# Changing a minibinder against the UPF0102 protein NCTC11923_02279

The target, an Actinomyces protein: MEACSPRNSGDRAHEKDRDKDAVGRRGEDLAAAYLGDIGWHVLERNWRPGQGLRGELDIVALEARDTGPGTLVIVEVKTRSSLRLGPPSAGIDARKLARLRALAGAWTTTREVRHGGLRIDVISILLRSGAPALLRHHRGVGL

The starting binder, 75 residues long: NLKKLKKKEAKLEKKLDKLFDEAMSVVDEAEANGDEDDDDEAEKKVEKIGAEHDKTYKELEKVRKLIEEEEKKLQ

Predicted structure:
């Protein structure tokens, strides 16, 4: 569905990667919609630093508070599909958590958003055939 | 009344979490086995768990609406 690529005939080797990307993109869209539904403000999606760090932040959001600045939350999205069984996604281990913290630090130095703290959350999504996805929001992973 | 509603909200949220974990456990077990007959059975189990999840979510939406209404009365 990516119309911007000029690779017409040589892309069959990449169909598996596109299927995984589509599942992941669907999960990220659902997670962002969920965060909006619970009153959070999504500030960034799929953010990559411009300076040497590798990796990506799936979602950066602000959890609103009644008083004071909100909590800045890095949301990692893990998506599975009941239609395409594959190896389970790895959970967030210490190496991934350290990378997310480094990326969050870089994000905060390039954005001037007032906040009262930083947290990492995980949203796990199971896509279903012909039915709404299942979603679980794990707050405060590794903090 | 608001306290009761918030307790019910928490119970429903925990139930949704448990239903998610059950569905994911079914998917994980089917992946470990690798049999295509197990894939069909896993999908039926996920569908059944999902139906209870959807029913529970509708109830949670009603409770959240009632909480919102009660909070407006207190403002």
């Amino acid at each position: 569905m990516e119309a911007c690529s000029p690779r017409n005939s040589g892309d069959r080797a990449h169909e598996k990667d596109r299927d995984k990307d589509a599942v992941g993109r669907r999960g990220e869209d659902l997670a962002a919609a969920y965060l909006g539904d619970i009153g959070w403000h999504v500030l960034e999606r799929n953010w990559r630093p411009g300076q040497g760090l590798r990796g990506e932040l799936d979602i950066v959001a602000l959890e609103a508070r009644d008083t004071g600045p909100g909590t800045l939350v890095i949301v990692e999205v893990k998506t599975r599909s009941s239609l395409r069984l594959g190896p389970p996604s790895a959970g967030i281990d210490a190496r991934k958590l350290a990378r997310l913290r480094a990326l969050a630090g870089a994000w905060t130095t390039t954005r001037e958003v007032r906040h009262g703290g930083l947290r990492i959350d995980v949203i796990s999504i199971l896509l279903r055939s012909g039915a709404p996805a299942l979603l679980r929001h794990h707050r405060g992973v590794g903090l | 009344n608001l306290k009761k509603l918030k307790k019910k909200e928490a119970k429903l949220e925990k139930k949704l979490d448990k239903l998610f974990d059950e569905a994911m456990s079914v998917v994980d077990e089917a992946e470990a086995n690798g049999d295509e007959d197990d894939d069909d059975e896993a999908e039926k189990k996920v569908e059944k768990i999902g139906a209870e999840h959807d029913k529970t979510y509708k109830e949670l939406e009603k409770v959240r609406k009632l909480i919102e209404e009660e909070e407006k009365k207190l403002q």

The site spans target strands and loops, where Leu85, Leu126 and Leu134 offer nonpolar surface and Arg80, Arg128 and Arg136 supply positive charge. The binder meets it with two helices. All structures and binding effects here are computed predictions, not measurements.

Each design is made from the baseline, the best design so far. Residues belong to the binder unless marked as the target's.

1. With methionine in place of Ala30, tyrosine in place of Asp39 and glutamine in place of Ala51, does predicted binding go down? Yes, it does. Tyr39 rests against target Leu85 as aspartate did, while positions 30 and 51 still only graze the target. Such similar contacts leave the loss unexplained.

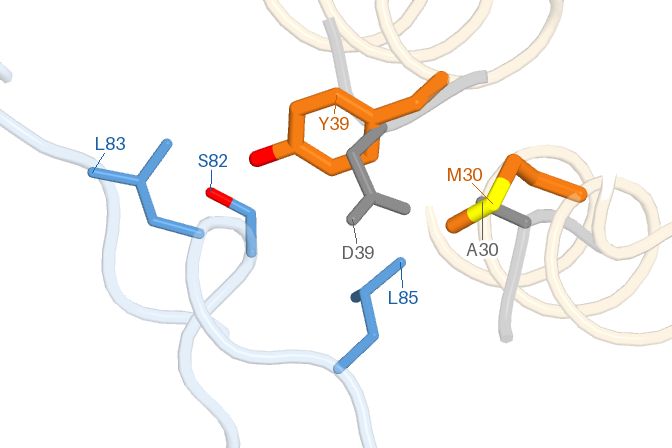
Tyrosine in place of Asp39 and methionine in place of Ala30 (old side chains gray, new orange), with target Ser82, Leu83 and Leu85 in blue. Only one of the repeated predictions is pictured each time, with dashes for its possible hydrogen bonds; some don't hold up in repeat predictions, and the text doesn't count them.

2. Do isoleucine in place of Asp21, alanine in place of Glu31 and methionine in place of Asp54 make a better binder? No, the prediction is a worse one. Salt bridges from Asp21 to target Arg136 and from Asp54 to target Arg128 disappear, as does Glu31's contact with target Gly86. Met54 meets target Pro132, but removing acids beside so many arginines probably costs more.

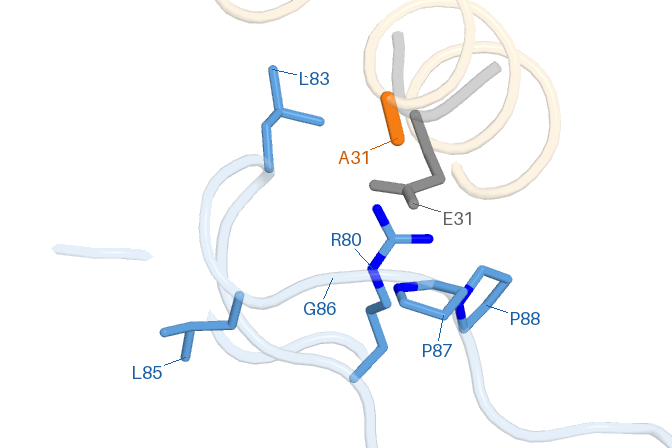
Alanine in place of Glu31, with target Arg80, Leu85 and Gly86.

3. Is predicted binding lower or higher with valine in place of Phe20, methionine in place of Asp39 and isoleucine in place of Asp54? Much lower, with no reliable bound arrangement. Phe20, on the first helix, lies across target Ser124, Ile125, Leu134, Leu135 and Arg136. Valine probably cannot cover that surface, though the other changes may contribute.

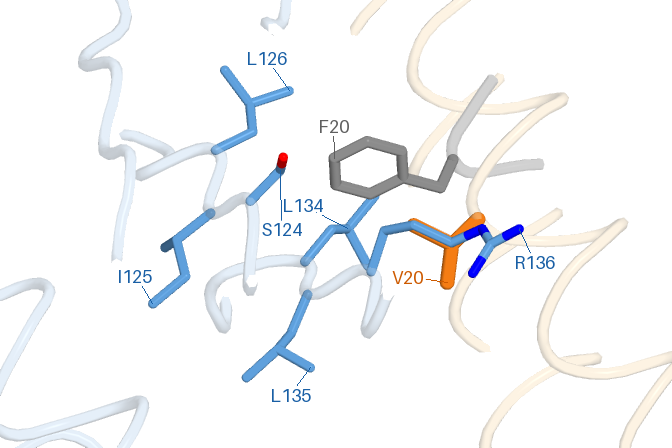
Valine in place of Phe20, with target Ser124, Leu134 and Arg136.

4. Could isoleucine in place of both Met24 and Ala51 weaken the interaction? Yes, it is expected to. Met24 lies against target Leu126, whereas Ile24 meets target Arg80 instead; position 51 still just brushes target Arg128. The shorter, branched side chain at 24 may lack methionine's reach.

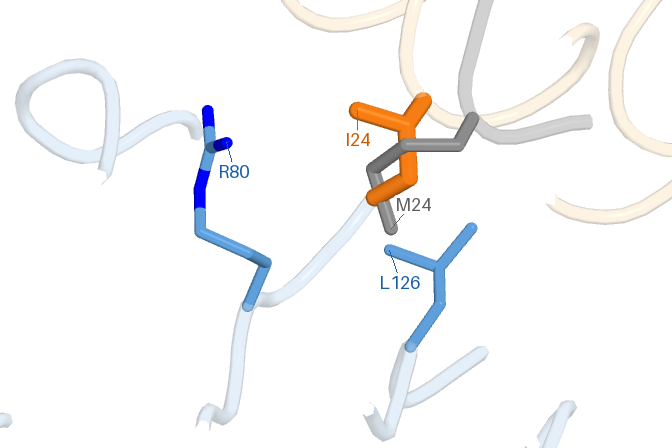
Isoleucine in place of Met24, with target Arg80 and Leu126.

5. How does a design with leucine in place of Glu43 and aspartate in place of Glu47 compare with the baseline? It has higher predicted affinity and becomes the baseline. On the second helix, Leu43 settles against target Ser82 and Leu83, where glutamate made little contact. Asp47 edges toward target Arg128, and Asp54 gains contact with target Pro132. Better packing is a plausible cause, but neither change is tested alone.

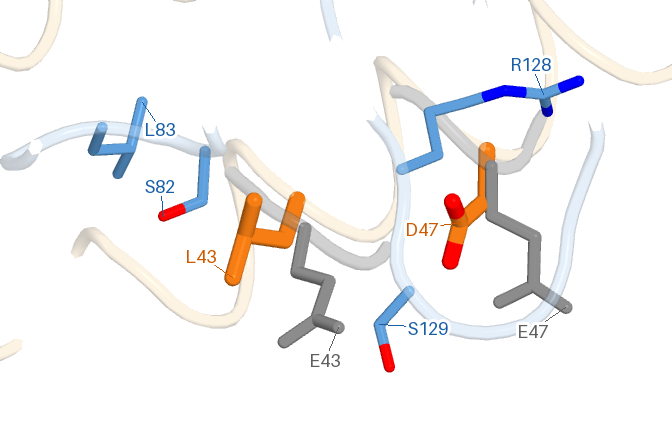
Leucine in place of Glu43 and aspartate in place of Glu47, with target Ser82, Leu83 and Arg128.

6. With glutamine in place of Met24 and asparagine in place of Gly50, does predicted binding fall? Yes, sharply, and the binder's placement becomes uncertain. Met24 lies against target Arg80 and Leu126, and Gly50 skims target Arg128 and Leu134. Polar amides may suit those leucines poorly, or asparagine may lack room.

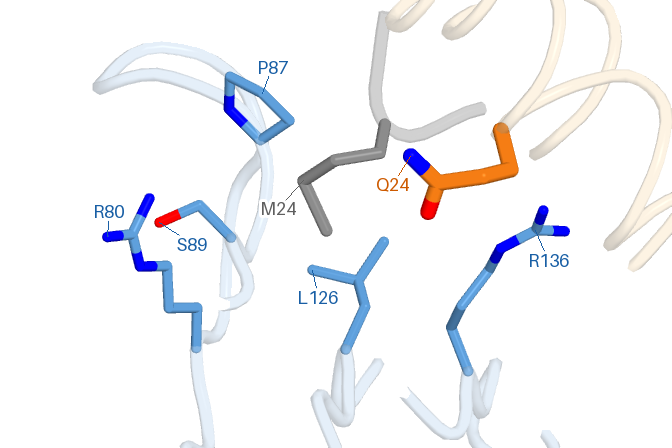
Glutamine in place of Met24, with target Arg80 and Leu126.

7. Do tryptophan in place of Asp39 and phenylalanine in place of Ala42 improve the binder? No, it is predicted to be worse. In this baseline Asp39 forms a salt bridge with target Arg84. Trp39 exchanges that for contact with target Leu85, and position 42 still finds no lasting partner, so the rings apparently add bulk for little return.

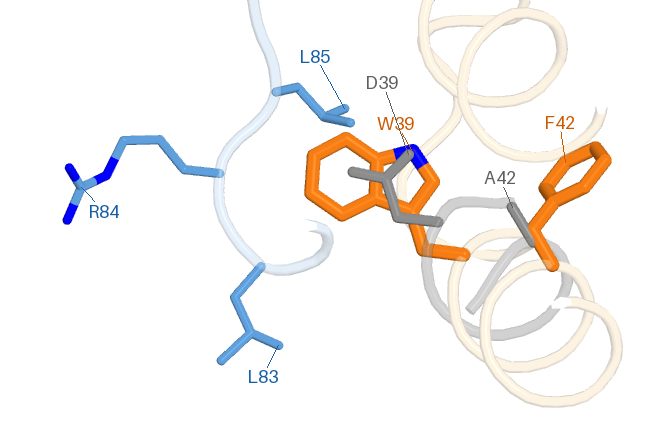
Tryptophan in place of Asp39 and phenylalanine in place of Ala42, with target Arg84 and Leu85.

8. Is computed binding lower or higher with histidine in place of Phe20, isoleucine in place of Val27 and arginine in place of Glu36? Far lower, and no dependable complex emerges. Val27 and the loop residue Glu36 have only glancing contacts, so suspicion falls on the smaller, more polar ring at 20. Arg36 might also repel target Arg84.

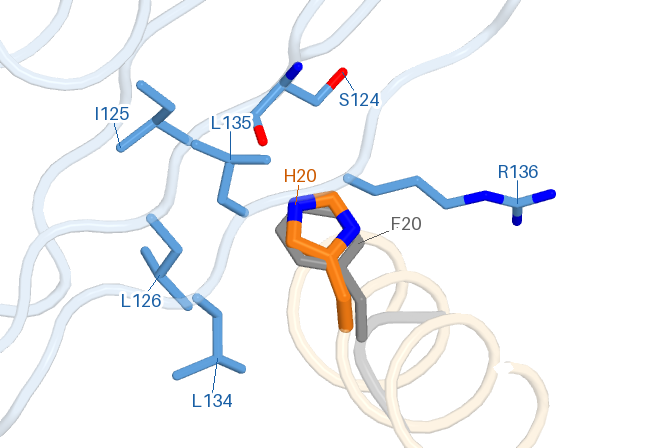
Histidine in place of Phe20, with target Ile125, Leu134 and Leu135.

9. Could glutamate in place of Asp54 and lysine in place of Glu71 weaken the interaction? Unlikely; they are predicted to strengthen it, and both are kept. Lys71 forms a salt bridge with target Asp66, which glutamate could not. Position 54 stays against target Pro132 while Asp47 takes over its pairing with target Arg128, and His53 gains a hydrogen bond to the backbone of target Leu135. Better charge matching probably helps.

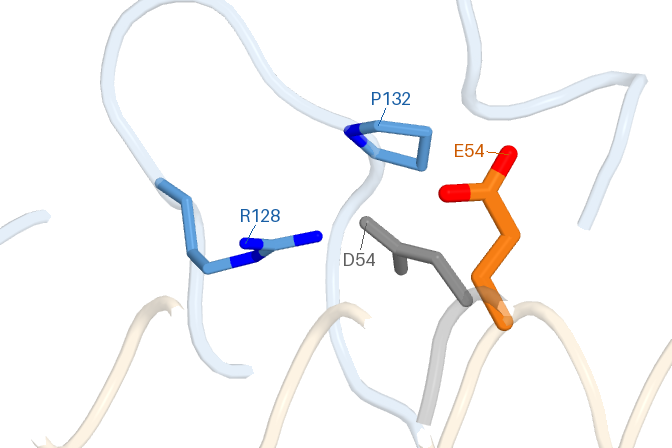
Glutamate in place of Asp54, with target Arg128 and Pro132.

10. How does a design with tryptophan in place of Ala23 and isoleucine in place of His53 compare in predicted affinity? It falls far short of the baseline, with no trustworthy bound structure. Ala23 sits just off target Leu126 and Leu134, where tryptophan may not fit. Isoleucine's side chain also cannot reproduce His53's hydrogen bond to target Leu135.

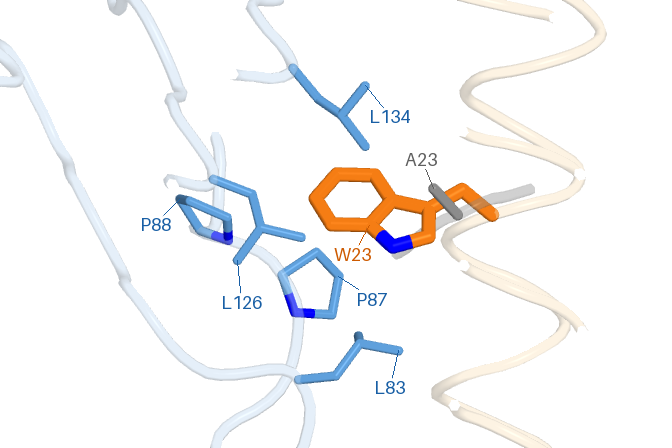
Tryptophan in place of Ala23, with target Leu126 and Leu134.

11. With phenylalanine in place of Asp39 and serine in place of Tyr57, does modelled binding go down? Yes, a long way. Position 39 trades its salt bridge with target Arg84 for contact with target Leu85, and little Ser57 loses the packing against target Tyr34. Val27's contact with target Leu126 and His53's hydrogen bond also vanish, suggesting a wider loosening.

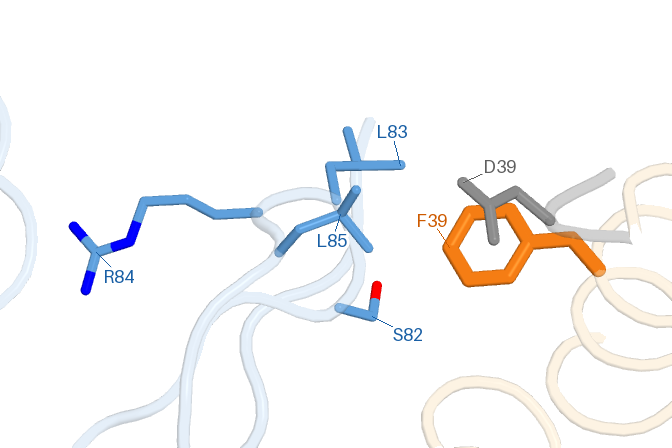
Phenylalanine in place of Asp39, with target Arg84 and Leu85.

12. Do leucine in place of Asp17 and glutamine in place of Tyr57 make a better binder? No, a far worse one is predicted. Leu17 still touches target Arg136 but cannot pair with its charge. Gln57 loses hold of target Tyr34, and Lys71 parts from target Asp66. Either the missing acid or the missing ring could be responsible.

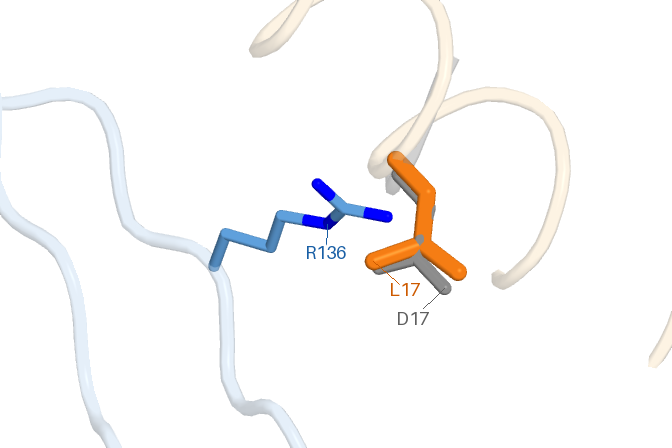
Leucine in place of Asp17, with target Arg136.

13. Is predicted binding lower or higher with aspartate in place of Glu13, leucine in place of Val27 and isoleucine in place of Lys45? Higher, and all three carry forward. Val27 rests only on target Leu126, while the longer Leu27 also reaches target Arg80 and Leu85. Among other shifts, Arg64 meets target Ile38 and Val46 leaves target Arg128. Positions 13 and 45 stay off the interface, making Leu27 the likeliest, though unproven, cause.

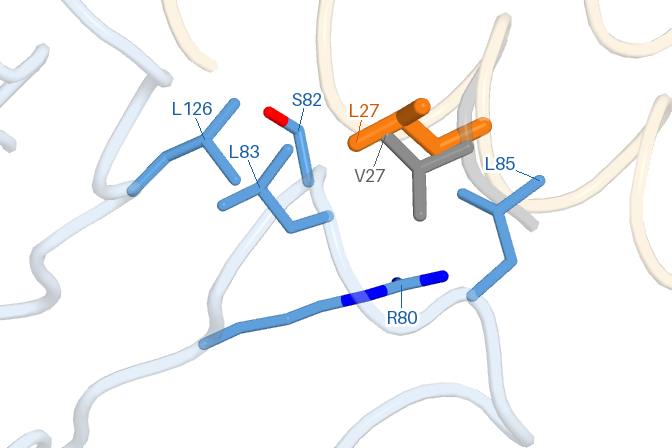
Leucine in place of Val27, with target Arg80, Leu85 and Leu126.

14. Could aspartate in place of Phe20, glutamine in place of Ala51 and tyrosine in place of Arg64 weaken the interaction? Yes, severe weakening is predicted, and the binder cannot be placed with confidence. Aspartate would put a small, charged group where Phe20 covers the target's strands. That seems costlier than altering the marginal Ala51 or disturbing Arg64's contact with target Ile38.

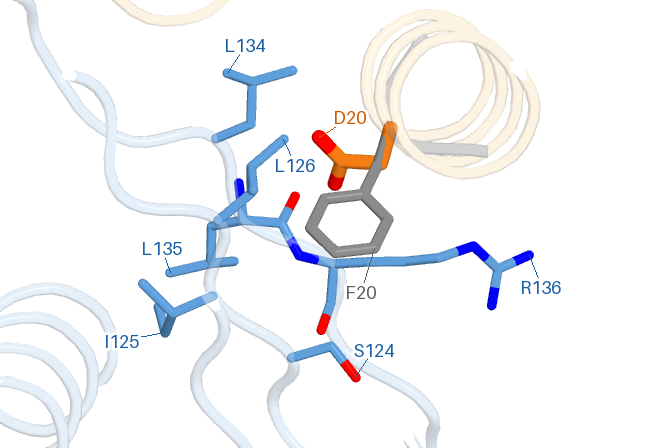
Aspartate in place of Phe20, laid onto the earlier design's pose, with target Leu126, Leu134 and Arg136.

15. How does a design with arginine in place of Glu9 and lysine in place of Glu61 compare in predicted affinity? It outperforms the baseline and replaces it. Glu61 sits near another acid, target Asp37, whereas Lys61 lies against it and forms a salt bridge. Turning repulsion into attraction probably explains the gain, since position 9 has no stable target contact either way.

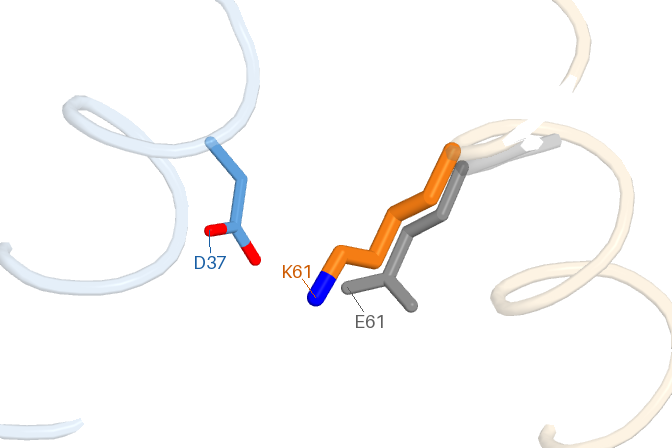
Lysine in place of Glu61, with target Asp37.

16. With leucine in place of Phe20 and tyrosine in place of Asp28, does predicted binding drop? Yes, steeply, leaving the bound arrangement unresolved. Leucine is nonpolar but lacks Phe20's broad, flat face. Asp28 pairs with target Arg80 and touches target Pro88, so tyrosine there removes a charge and adds bulk. Either change could account for the drop.

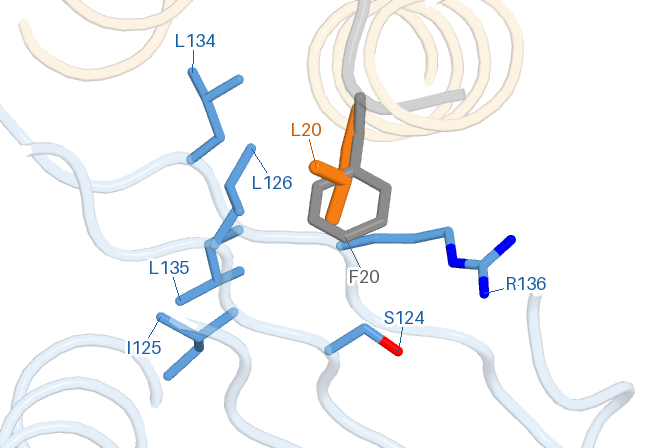
Leucine in place of Phe20, with target Ser124, Leu126 and Leu134.

17. Do leucine in place of His53 and valine in place of Glu54 improve the binder? No, it is predicted to be much worse. Contacts with target Leu134 and Pro132 survive, but position 53 loses its packing and hydrogen bond with target Leu135. Tyr57 bonds to that backbone instead and leaves target Tyr34, while Phe20 slips off target Ile125 and Leu126. His53 may help seat both rings.

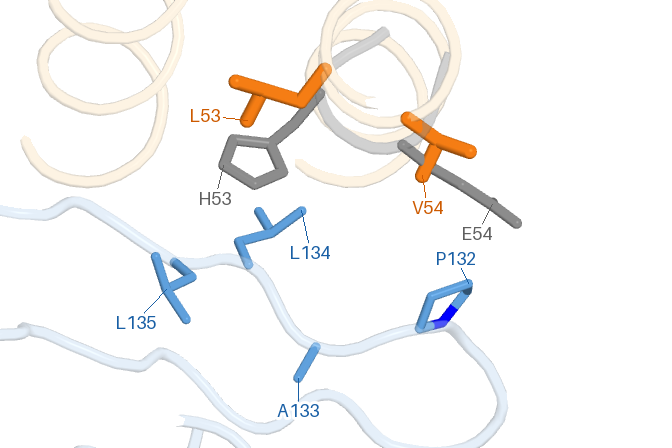
Leucine in place of His53 and valine in place of Glu54, with target Pro132, Leu134 and Leu135.

The best overall is design 15, which also carries the changes from designs 5, 9 and 13. It is predicted to bind far better than the start, and its interface is modelled with confidence.

Its sequence: NLKKLKKKRAKLDKKLDKLFDEAMSVLDEAEANGDEDDDDEALKIVDKIGAEHEKTYKELKKVRKLIEEEKKKLQ

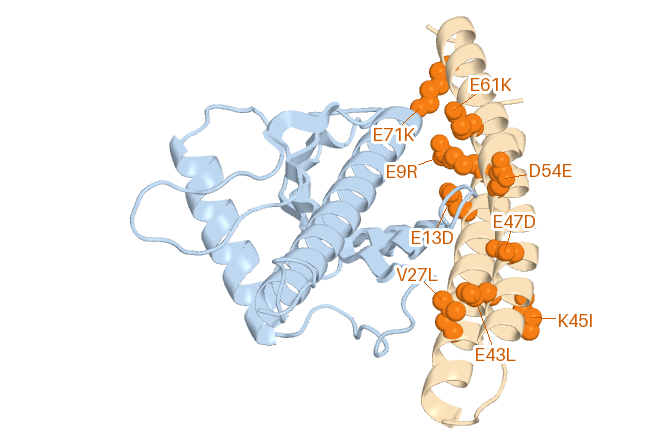
The whole final complex, with the target pale blue, the binder pale orange and side chains that differ from the start as orange spheres.

Because the changes come in groups, preferences at single positions remain inferences. The predictions favor a nonpolar center: phenylalanine at 20 across the target's strands, methionine at 24 and leucine at 27 over target Leu126, and leucine at 43 beside target Ser82. They also favor histidine at 53, bonded to the backbone of target Leu135, and tyrosine at 57 against target Tyr34.

Around that center, they favor complementary charges. Acids at 17 and 21 face target Arg136, those at 28 and 31 face target Arg80, and one at 47 faces target Arg128. Lysines at 61 and 71 answer target Asp37 and Asp66. The predictions argue against smaller or polar replacements for Phe20, bulk at 23, aromatic rings at 39, losing the rings at 53 and 57, and trading paired acids for nonpolar side chains.